Side-chain swaps in a minibinder against a Bacillales methyltransferase

The starting design was a 91-residue, four-helix minibinder that lay mostly against loops of a methyltransferase from Bacillales, whose sequence here may represent a single domain. All structures and binding effects reported below came from prediction, not measurement.

Target sequence: MMINNKDGKRRLFNADYRESLGQTSKAGLIIADPPYNLALEDWDVDFNFEELLAVISEKLDTGGSALIFNILPNVLEMHQLAEKMGLHVQDLLIWIKPNFPVRYLRKKGYVNKNREFILWVSKSKIPHFQLKPDETYHKGVFDYPSPAFTSDSAVFPYQKPRALIDDLIQRHSQPFDLVLDLFAGSGIVAKSCKQWNRRYIGYEIDEKQFNKIVLD

Starting design: SKLWDESRERLREVLPDAPEDELNLVVNIAIFFVLNLYDPEVPMDESVSDLKDFMKDNGVKVPISRDETEEIINAVREVIKELRERAAARR

Predicted structure:
């Protein structure tokens, strides 16, 4: 049901993300990669974004942000819901995939489909945000290749690149902050938290996927 | 992932002798292709040519015929259709 790493700073639950409400800790950063409602899996239908945002609102600490991956229609819905709840929509961040295979797009001259969206919401009007050394601003665009095709990556086709997660964690949290990973998937957020000295609590409802995640 | 598991099951029937690691790679590429690149208004011969090139570009070494490539596209499309029909029936 739950695993820890050796020092107890990183925990993973085989549970629904709503069980995070049973934890008393508040998070400095929430990363959520929920279903897209594309009916590509049994769980990928009728996902309730209002419930997700209610959990996020409860679990964020005052200076905290949530970063929510999704497709544009769902991001637009979540924008409206977040404002209704009094959360602050800071921006729509963009992940650009330079390795997207554009030469195979048959409708040439249309917009390249090399982007995914990340909705940035916060508890307070001005959340924690860190520029990297020598930056004066950030464009809100993250240029990272998607994971390459391998015989192994097949078992988790929705994985985000490690470098993207590292970048987001460094900008949107501080060392020793709690990062809450509501849909752990491959466990990539836990790996980033280990490297960057963040505390971690993650949720993965699929027992098979949960058993693949290593916290140490 | 039901999409991946059911697609793999169908593609094993198309490629009964493919090594496990090659089959996995073909499944990944075919799912990506059907979801992101395939256009049903494009003639199937062109889509087959594109998927053959895409598989080659991504390191597939197993020889896959034109007919097998068409079967791969259609198998993944059927899995997606069936998953969506099951989802609609649950509403």
């Amino acid at each position: 049901m739950m695993i820890n790493n050796k020092d107890g700073k990183r925990r993973l639950f085989n549970a629904d993300y709503r069980e995070s409400l049973g934890q008393t800790s508040k998070a400095g950063l929430i990363i959520a990669d929920p279903p897209y409602n594309l009916a590509l899996e049994d769980w990928d239908v009728d996902f309730n974004f209002e419930e997700l945002l209610a959990v996020i609102s409860e679990k964020l600490d005052t200076g905290g942000s949530a970063l929510i991956f999704n497709i544009l229609p769902n991001v637009l819905e979540m924008h409206q819901l977040a404002e209704k709840m009094g959360l602050h929509v800071q921006d729509l961040l963009i992940w650009i995939k330079p390795n997207f295979p554009v030469r195979y797009l048959r409708k040439k001259g249309y917009v390249n489909k090399n982007r995914e969206f990340i909705l940035w919401v916060s508890k307070s009007k001005i959340p924690h945000f860190q520029l990297k050394p020598d930056e004066t601003y950030h464009k809100g665009v993250f240029d990272y290749p998607s994971p390459a095709f391998t015989s192994d990556s097949a078992v988790f086709p929705y994985q985000k690149p490690r470098a993207l997660i590292d970048d987001l964690i460094q900008r949107h949290s501080q060392p020793f902050d709690l990062v809450l990973d509501l849909f752990a998937g491959s466990g990539i957020v836990a790996k980033s938290c280990k490297q960057w000295n963040r505390r971690y609590i993650g949720y993965e409802i699929d027992e098979k996927q949960f058993n693949k995640i290593v916290l140490d | 992932s039901k999409l991946w598991d059911e697609s793999r099951e169908r593609l094993r029937e198309v490629l009964p002798d493919a090594p496990e690691d090659e089959l996995n790679l073909v499944v990944n590429i075919a799912i990506f292709f059907v979801l992101n690149l395939y256009d049903p208004e494009v003639p199937m011969d062109e889509s087959v040519s594109d998927l053959k090139d895409f598989m080659k570009d991504n390191g597939v070494k197993v020889p896959i015929s034109r007919d097998e490539t068409e079967e791969i596209i259609n198998a993944v499309r059927e899995v997606i259709k069936e998953l969506r029909e099951r989802a609609a029936a649950r509403r």

Binder Phe32, Leu37 and Phe54 covered a hydrophobic patch formed by target Phe100, Pro101, Tyr104, Leu105 and Phe149. Acidic residues on binder helix 3 paired with target Arg103 and Arg106, while the binder's N-terminus lay near target Glu41 and Ala154.

The first candidate carried L3R, at a leucine that only grazed target Leu40, Glu41 and Tyr158. This variant was predicted to bind more strongly and became the best design so far. Arg3 rested against target Tyr158, perhaps because a long side chain with a polar tip suited this loop.

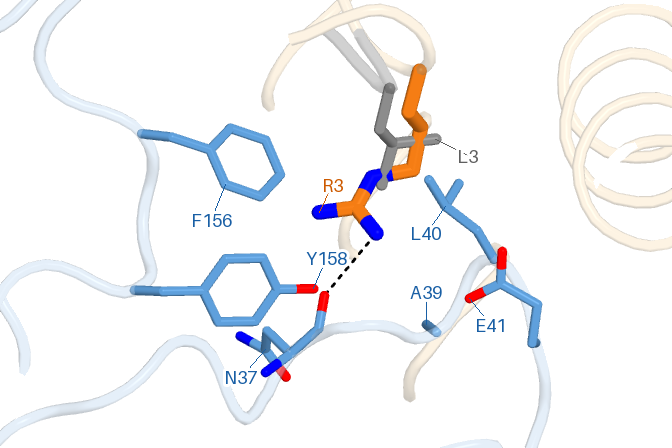
L3R near target Leu40, Glu41 and Tyr158, with the old side chain gray, the new one orange and target residues blue. Each close-up shows one of several predicted models, with close polar atoms joined by dashes; only those that persist from model to model count as bonds in the text.

R3G and D50S replaced that arginine and an aspartate that touched target Tyr104 and paired with Arg106. The computed call was that binding went down. Gly3 made a backbone hydrogen bond to target Leu40, and Ser50 touched target Arg106 without a salt bridge. Lost packing or lost charge pairing could have been responsible.

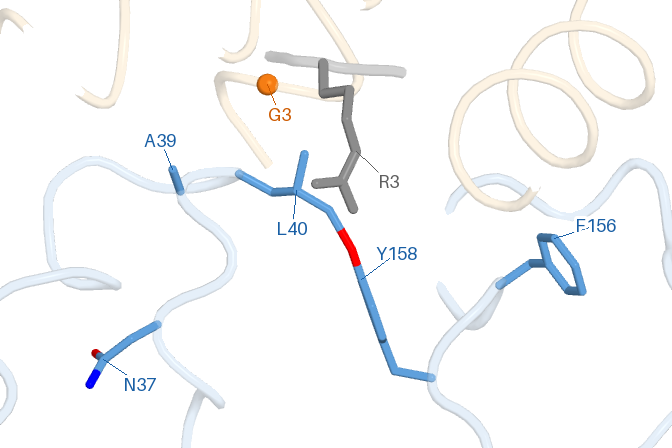
R3G near target Leu40 and Tyr158.

E6Q altered a helix 1 glutamate with no stable target contact, and it tended to leave predicted binding alone. Gln6 made no lasting contact either, a likely explanation, and the swap was not kept.

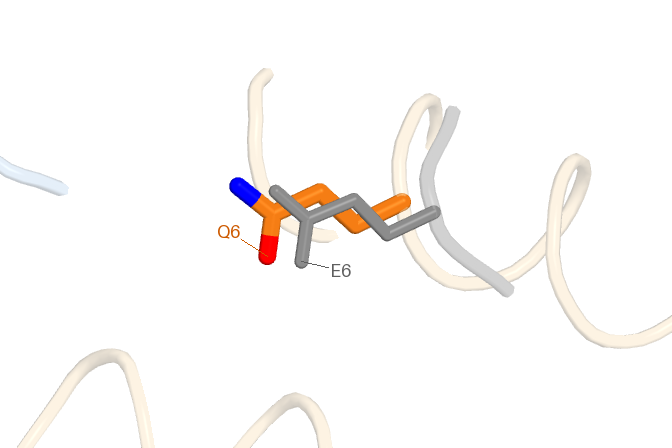
E6Q, with no target residue close enough to be drawn.

R3N removed the arginine on target Tyr158, and R84H replaced one that touched target Leu40 and hydrogen-bonded to the Ala39 backbone. The variant was expected to bind about as strongly and was set aside. Asn3 and His84 formed hydrogen bonds to target Glu41 and Leu38, respectively, possibly offsetting the losses.

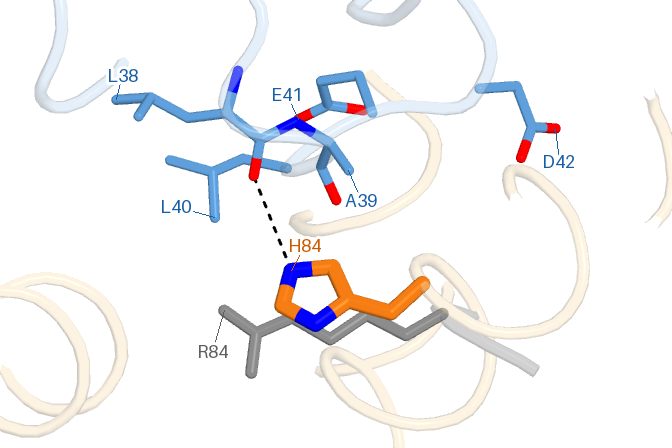
R84H near target Leu38, Ala39 and Leu40.

N24K and R91F replaced an asparagine hydrogen-bonded to the target Ser151 backbone and an arginine paired with target Asp44 and Asp46. The prediction put binding down. Lys24 and Phe91 still touched target Ser151 and Asp46, respectively, but packing apparently substituted poorly for polar bonds.

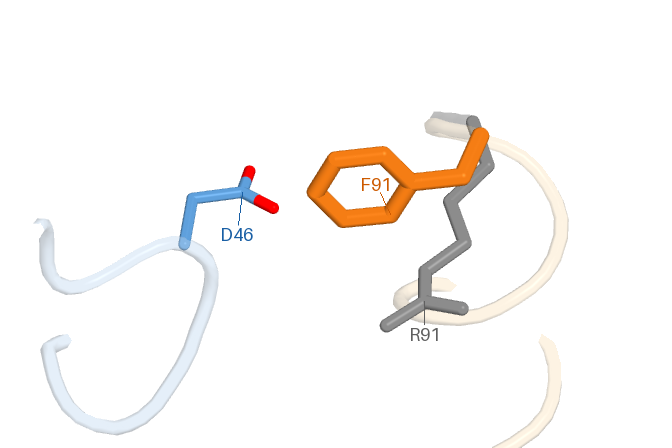
R91F beside target Asp46, with the old binder laid onto the new pose.

L35I and L37V changed two helix 2 leucines, the first against target Ala39 and the second against target Phe100, Pro101, Tyr104 and Leu105. The pair tended to worsen modelled binding. Ile35 met target Leu40, while Val37 retained only target Tyr104, suggesting that valine was too short to span the patch.

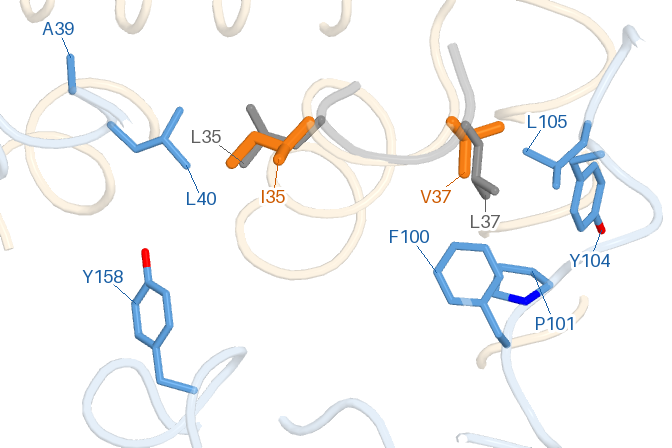
L35I and L37V near target Leu40, Phe100, Pro101 and Tyr104.

L37D alone put a carboxylate in place of the leucine on that patch. The variant was predicted to bind less strongly. Asp37 held no steady contact, probably because a charged group prefers water to a nonpolar surface.

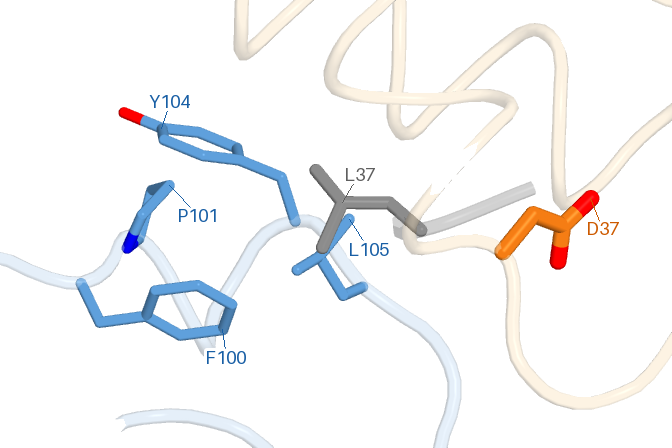
L37D near target Phe100, Pro101, Tyr104 and Leu105.

F54L removed a helix 3 ring that lay against target Pro101, Tyr104 and Phe149. The computed call was for weaker binding. Leu54 missed target Phe149, and binder Leu37 lost target Pro101, so the ring probably helped fill the patch.

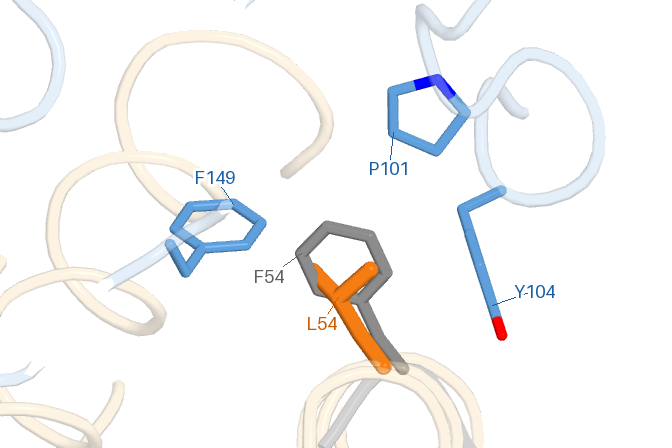
F54L near target Pro101, Tyr104 and Phe149.

A87R lengthened a helix 4 residue that had no consistent target contact. It tended to leave predicted binding unchanged and was not retained. Arg87 reached target Asn37, Ala39 and Val45, but the cost of ordering a flexible side chain may have cancelled any benefit.

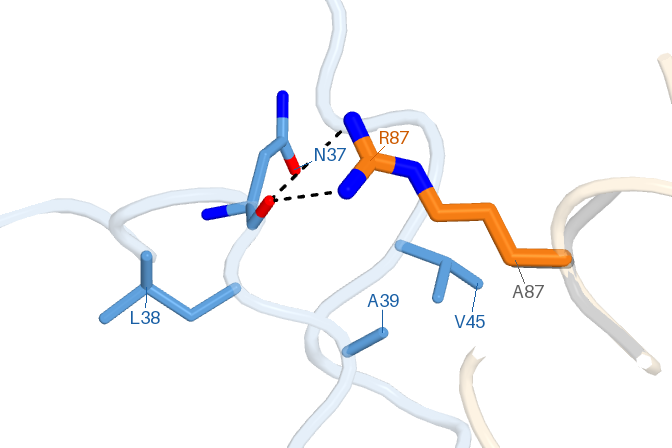
A87R near target Asn37, Ala39 and Val45, with the old binder laid onto the new pose.

L37V and F54D together changed two residues that shared target Pro101 and Tyr104. The variant was expected to bind far less strongly. It could not be placed reliably on the target, so its contacts were unknown, but shrinking one hydrophobic anchor and charging the other plausibly undermined the interface.

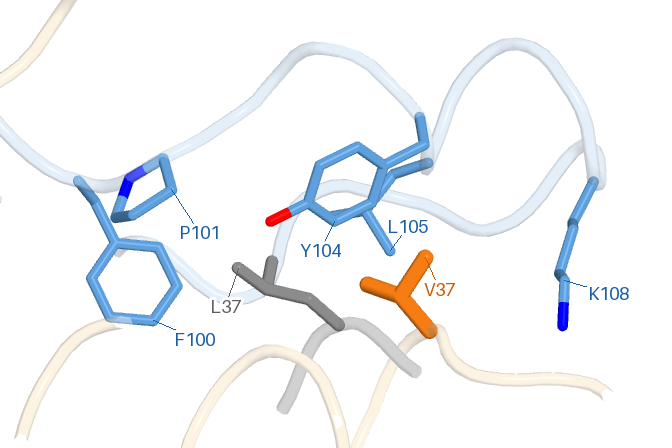
L37V near target Phe100, Pro101, Tyr104 and Leu105.

D53P replaced a helix 3 aspartate on target Tyr104, and I80Y an isoleucine that brushed target Ala39 and Leu40. Predicted binding went down. Pro53 kept the tyrosine contact, but binder Asp50 lost it, and Tyr80 found no stable partner. Proline may have strained the helix, although neither swap was tested alone.

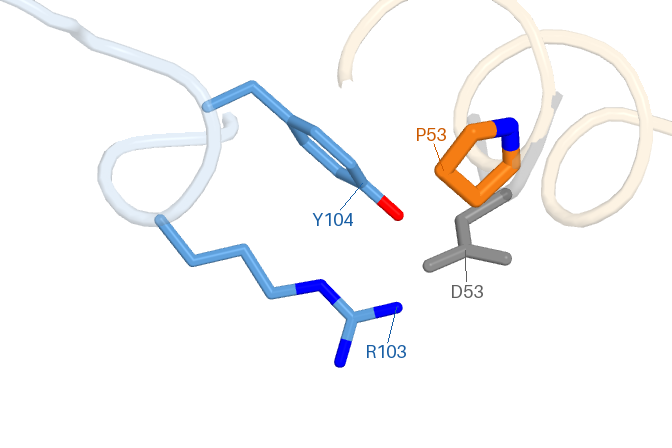
D53P near target Arg103 and Tyr104.

The best design so far still carried only L3R. W4F changed its tryptophan on target Ser153, and L83V its leucine on target Leu40. The pair greatly improved modelled binding, and both were carried forward. The pose shifted, with Phe4 among target Leu40, Trp43, Phe156 and Pro157, Val83 on target Ala39 and Glu41, and binder Lys2 paired with target Asp33. The smaller ring may have entered a hydrophobic pocket that tryptophan fitted poorly.

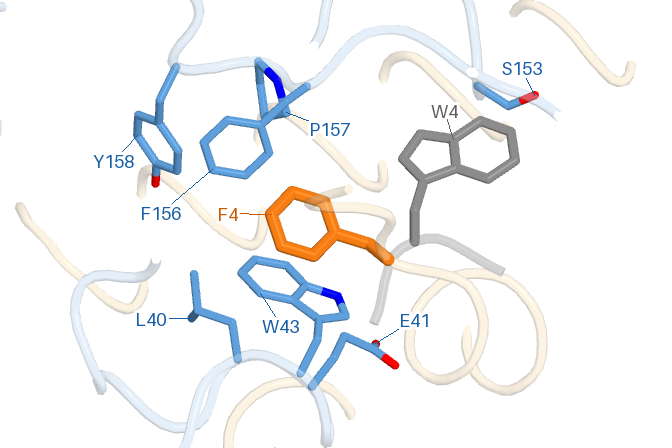
W4F near target Leu40, Trp43, Ser153 and Phe156.

F4W restored tryptophan in place of that pocket phenylalanine, and E6Q neutralized a glutamate now close to target Glu41 and Asp42. The variant was predicted to bind far less strongly. As the pose shifted, Trp4 returned to target Ser153, Gln6 had no lasting contact, and binder Lys2 lost target Asp33. Because Val83 remained and E6Q had been neutral earlier, the result pointed to Phe4 as the main support of the newer pose.

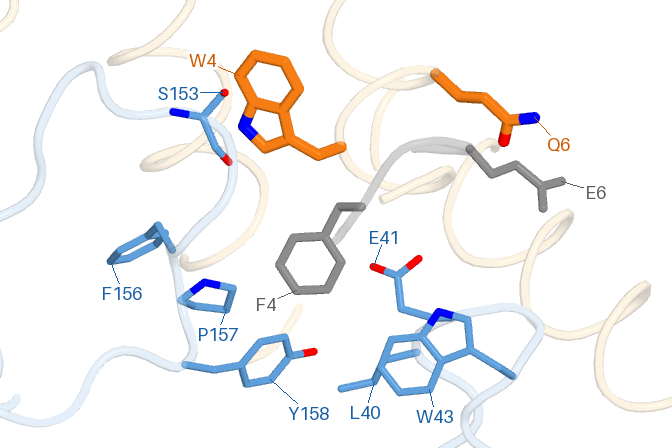
F4W and E6Q near target Glu41, Trp43, Ser153 and Phe156.

E6Q was then combined with R8H, changing the glutamate beside target Glu41 and Asp42 and an arginine that skimmed target Ser153. The computed call was that binding went up, making this the best design so far. Gln6 hydrogen-bonded to both target acids, while His8 and binder Phe4 met target Ala154. Relief of charge repulsion could explain why E6Q would matter only in this pose, though the share due to His8 was not isolated.

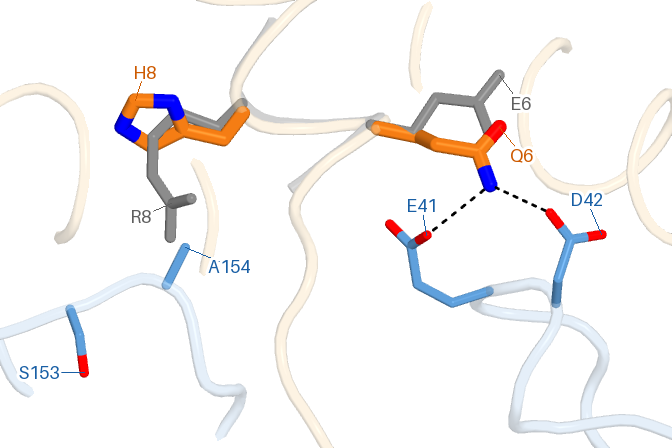
E6Q and R8H near target Glu41, Asp42, Ser153 and Ala154.

K2Y replaced a lysine that bonded to target Asp33 and Pro34 and lay against Trp43 and Tyr158, while E46P replaced a glutamate paired with target Arg106. Together they sharply worsened predicted binding. In a shifted pose, Tyr2 met target Asp206 and Gln209, and Pro46 scarcely reached target Arg106. Losing salt bridges at separate parts of the interface was the likely cause.

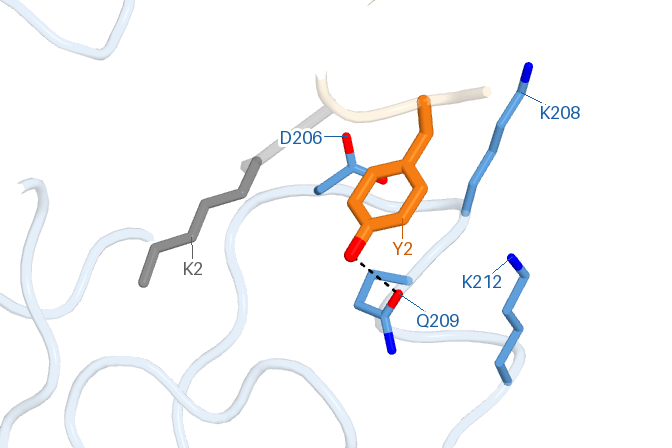
K2Y near target Asp206 and Gln209, with the old binder laid onto the new pose.

D21L changed a helix 2 aspartate in slight contact with target Ser151. The variant was expected to bind far less strongly. Leu21 settled against that serine and made a backbone hydrogen bond to it, but the pose shifted, and binder Ser1 and Lys2 lost target Glu204 and Asp33, respectively. The local gain may have displaced the N-terminus, though the contacts did not show how.

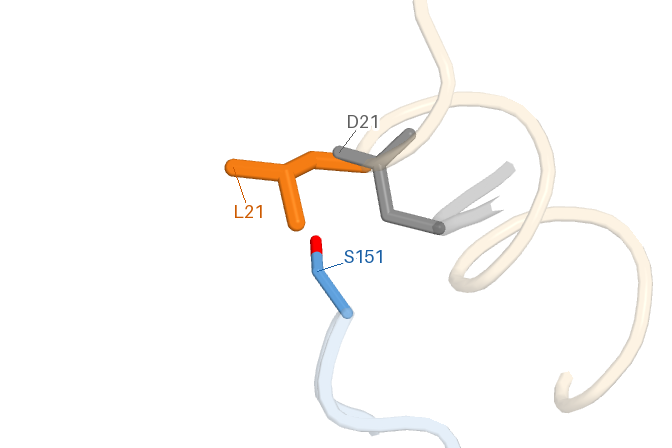
D21L beside target Ser151.

L25K replaced a leucine on target Phe149 and Ser151, and F54Y added a hydroxyl to the ring on target Pro101, Tyr104 and Phe149. The prediction put binding far down. Lys25 only grazed target Ala154, and Tyr54 kept target Pro101 and Tyr104. Both lost target Phe149, which probably favored nonpolar neighbors.

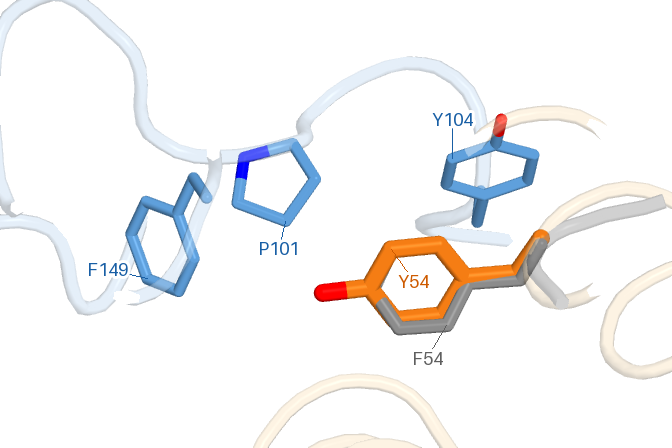
F54Y near target Pro101, Tyr104 and Phe149.

The best design overall carried L3R, W4F, E6Q, R8H and L83V. Its interface was modelled with confidence, and its predicted binding was far better than that of the starting design.

Final design: SKRFDQSHERLREVLPDAPEDELNLVVNIAIFFVLNLYDPEVPMDESVSDLKDFMKDNGVKVPISRDETEEIINAVREVIKEVRERAAARR

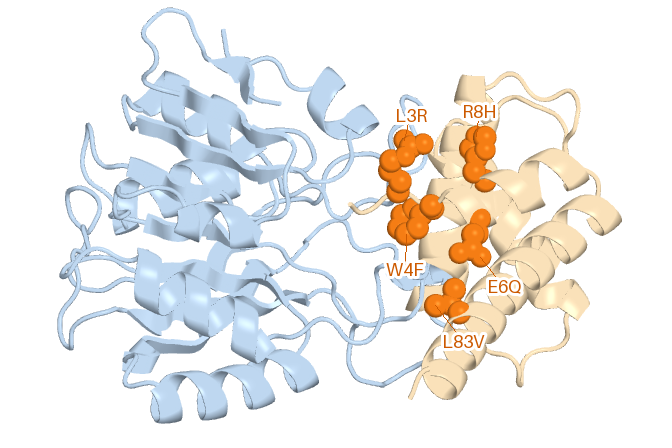
The whole final complex, with the target pale blue, the binder pale orange and side chains that differ from the start as orange spheres.

The predictions favored a binder with two hydrophobic anchors. One was Leu37 and Phe54, alongside Leu25 and the unvaried Phe32, on the target patch around Pro101, Tyr104 and Phe149. The other was phenylalanine rather than tryptophan at binder position 4, among target Leu40, Trp43 and Phe156. Around these, they favored complementary polar groups: binder Lys2 at target Asp33, neutral Gln6 at target Glu41 and Asp42, Glu46 and Asp50 at target Arg106, and Arg3 and Arg91 at target Asp206 and Asp46, respectively. Most of these polar preferences rested on paired swaps and were less certain. The predictions disfavored shorter or more polar side chains on the hydrophobic patch, candidates with proline in helix 3, and leucine at binder position 21, where closer local contact came with loss of the N-terminal grip.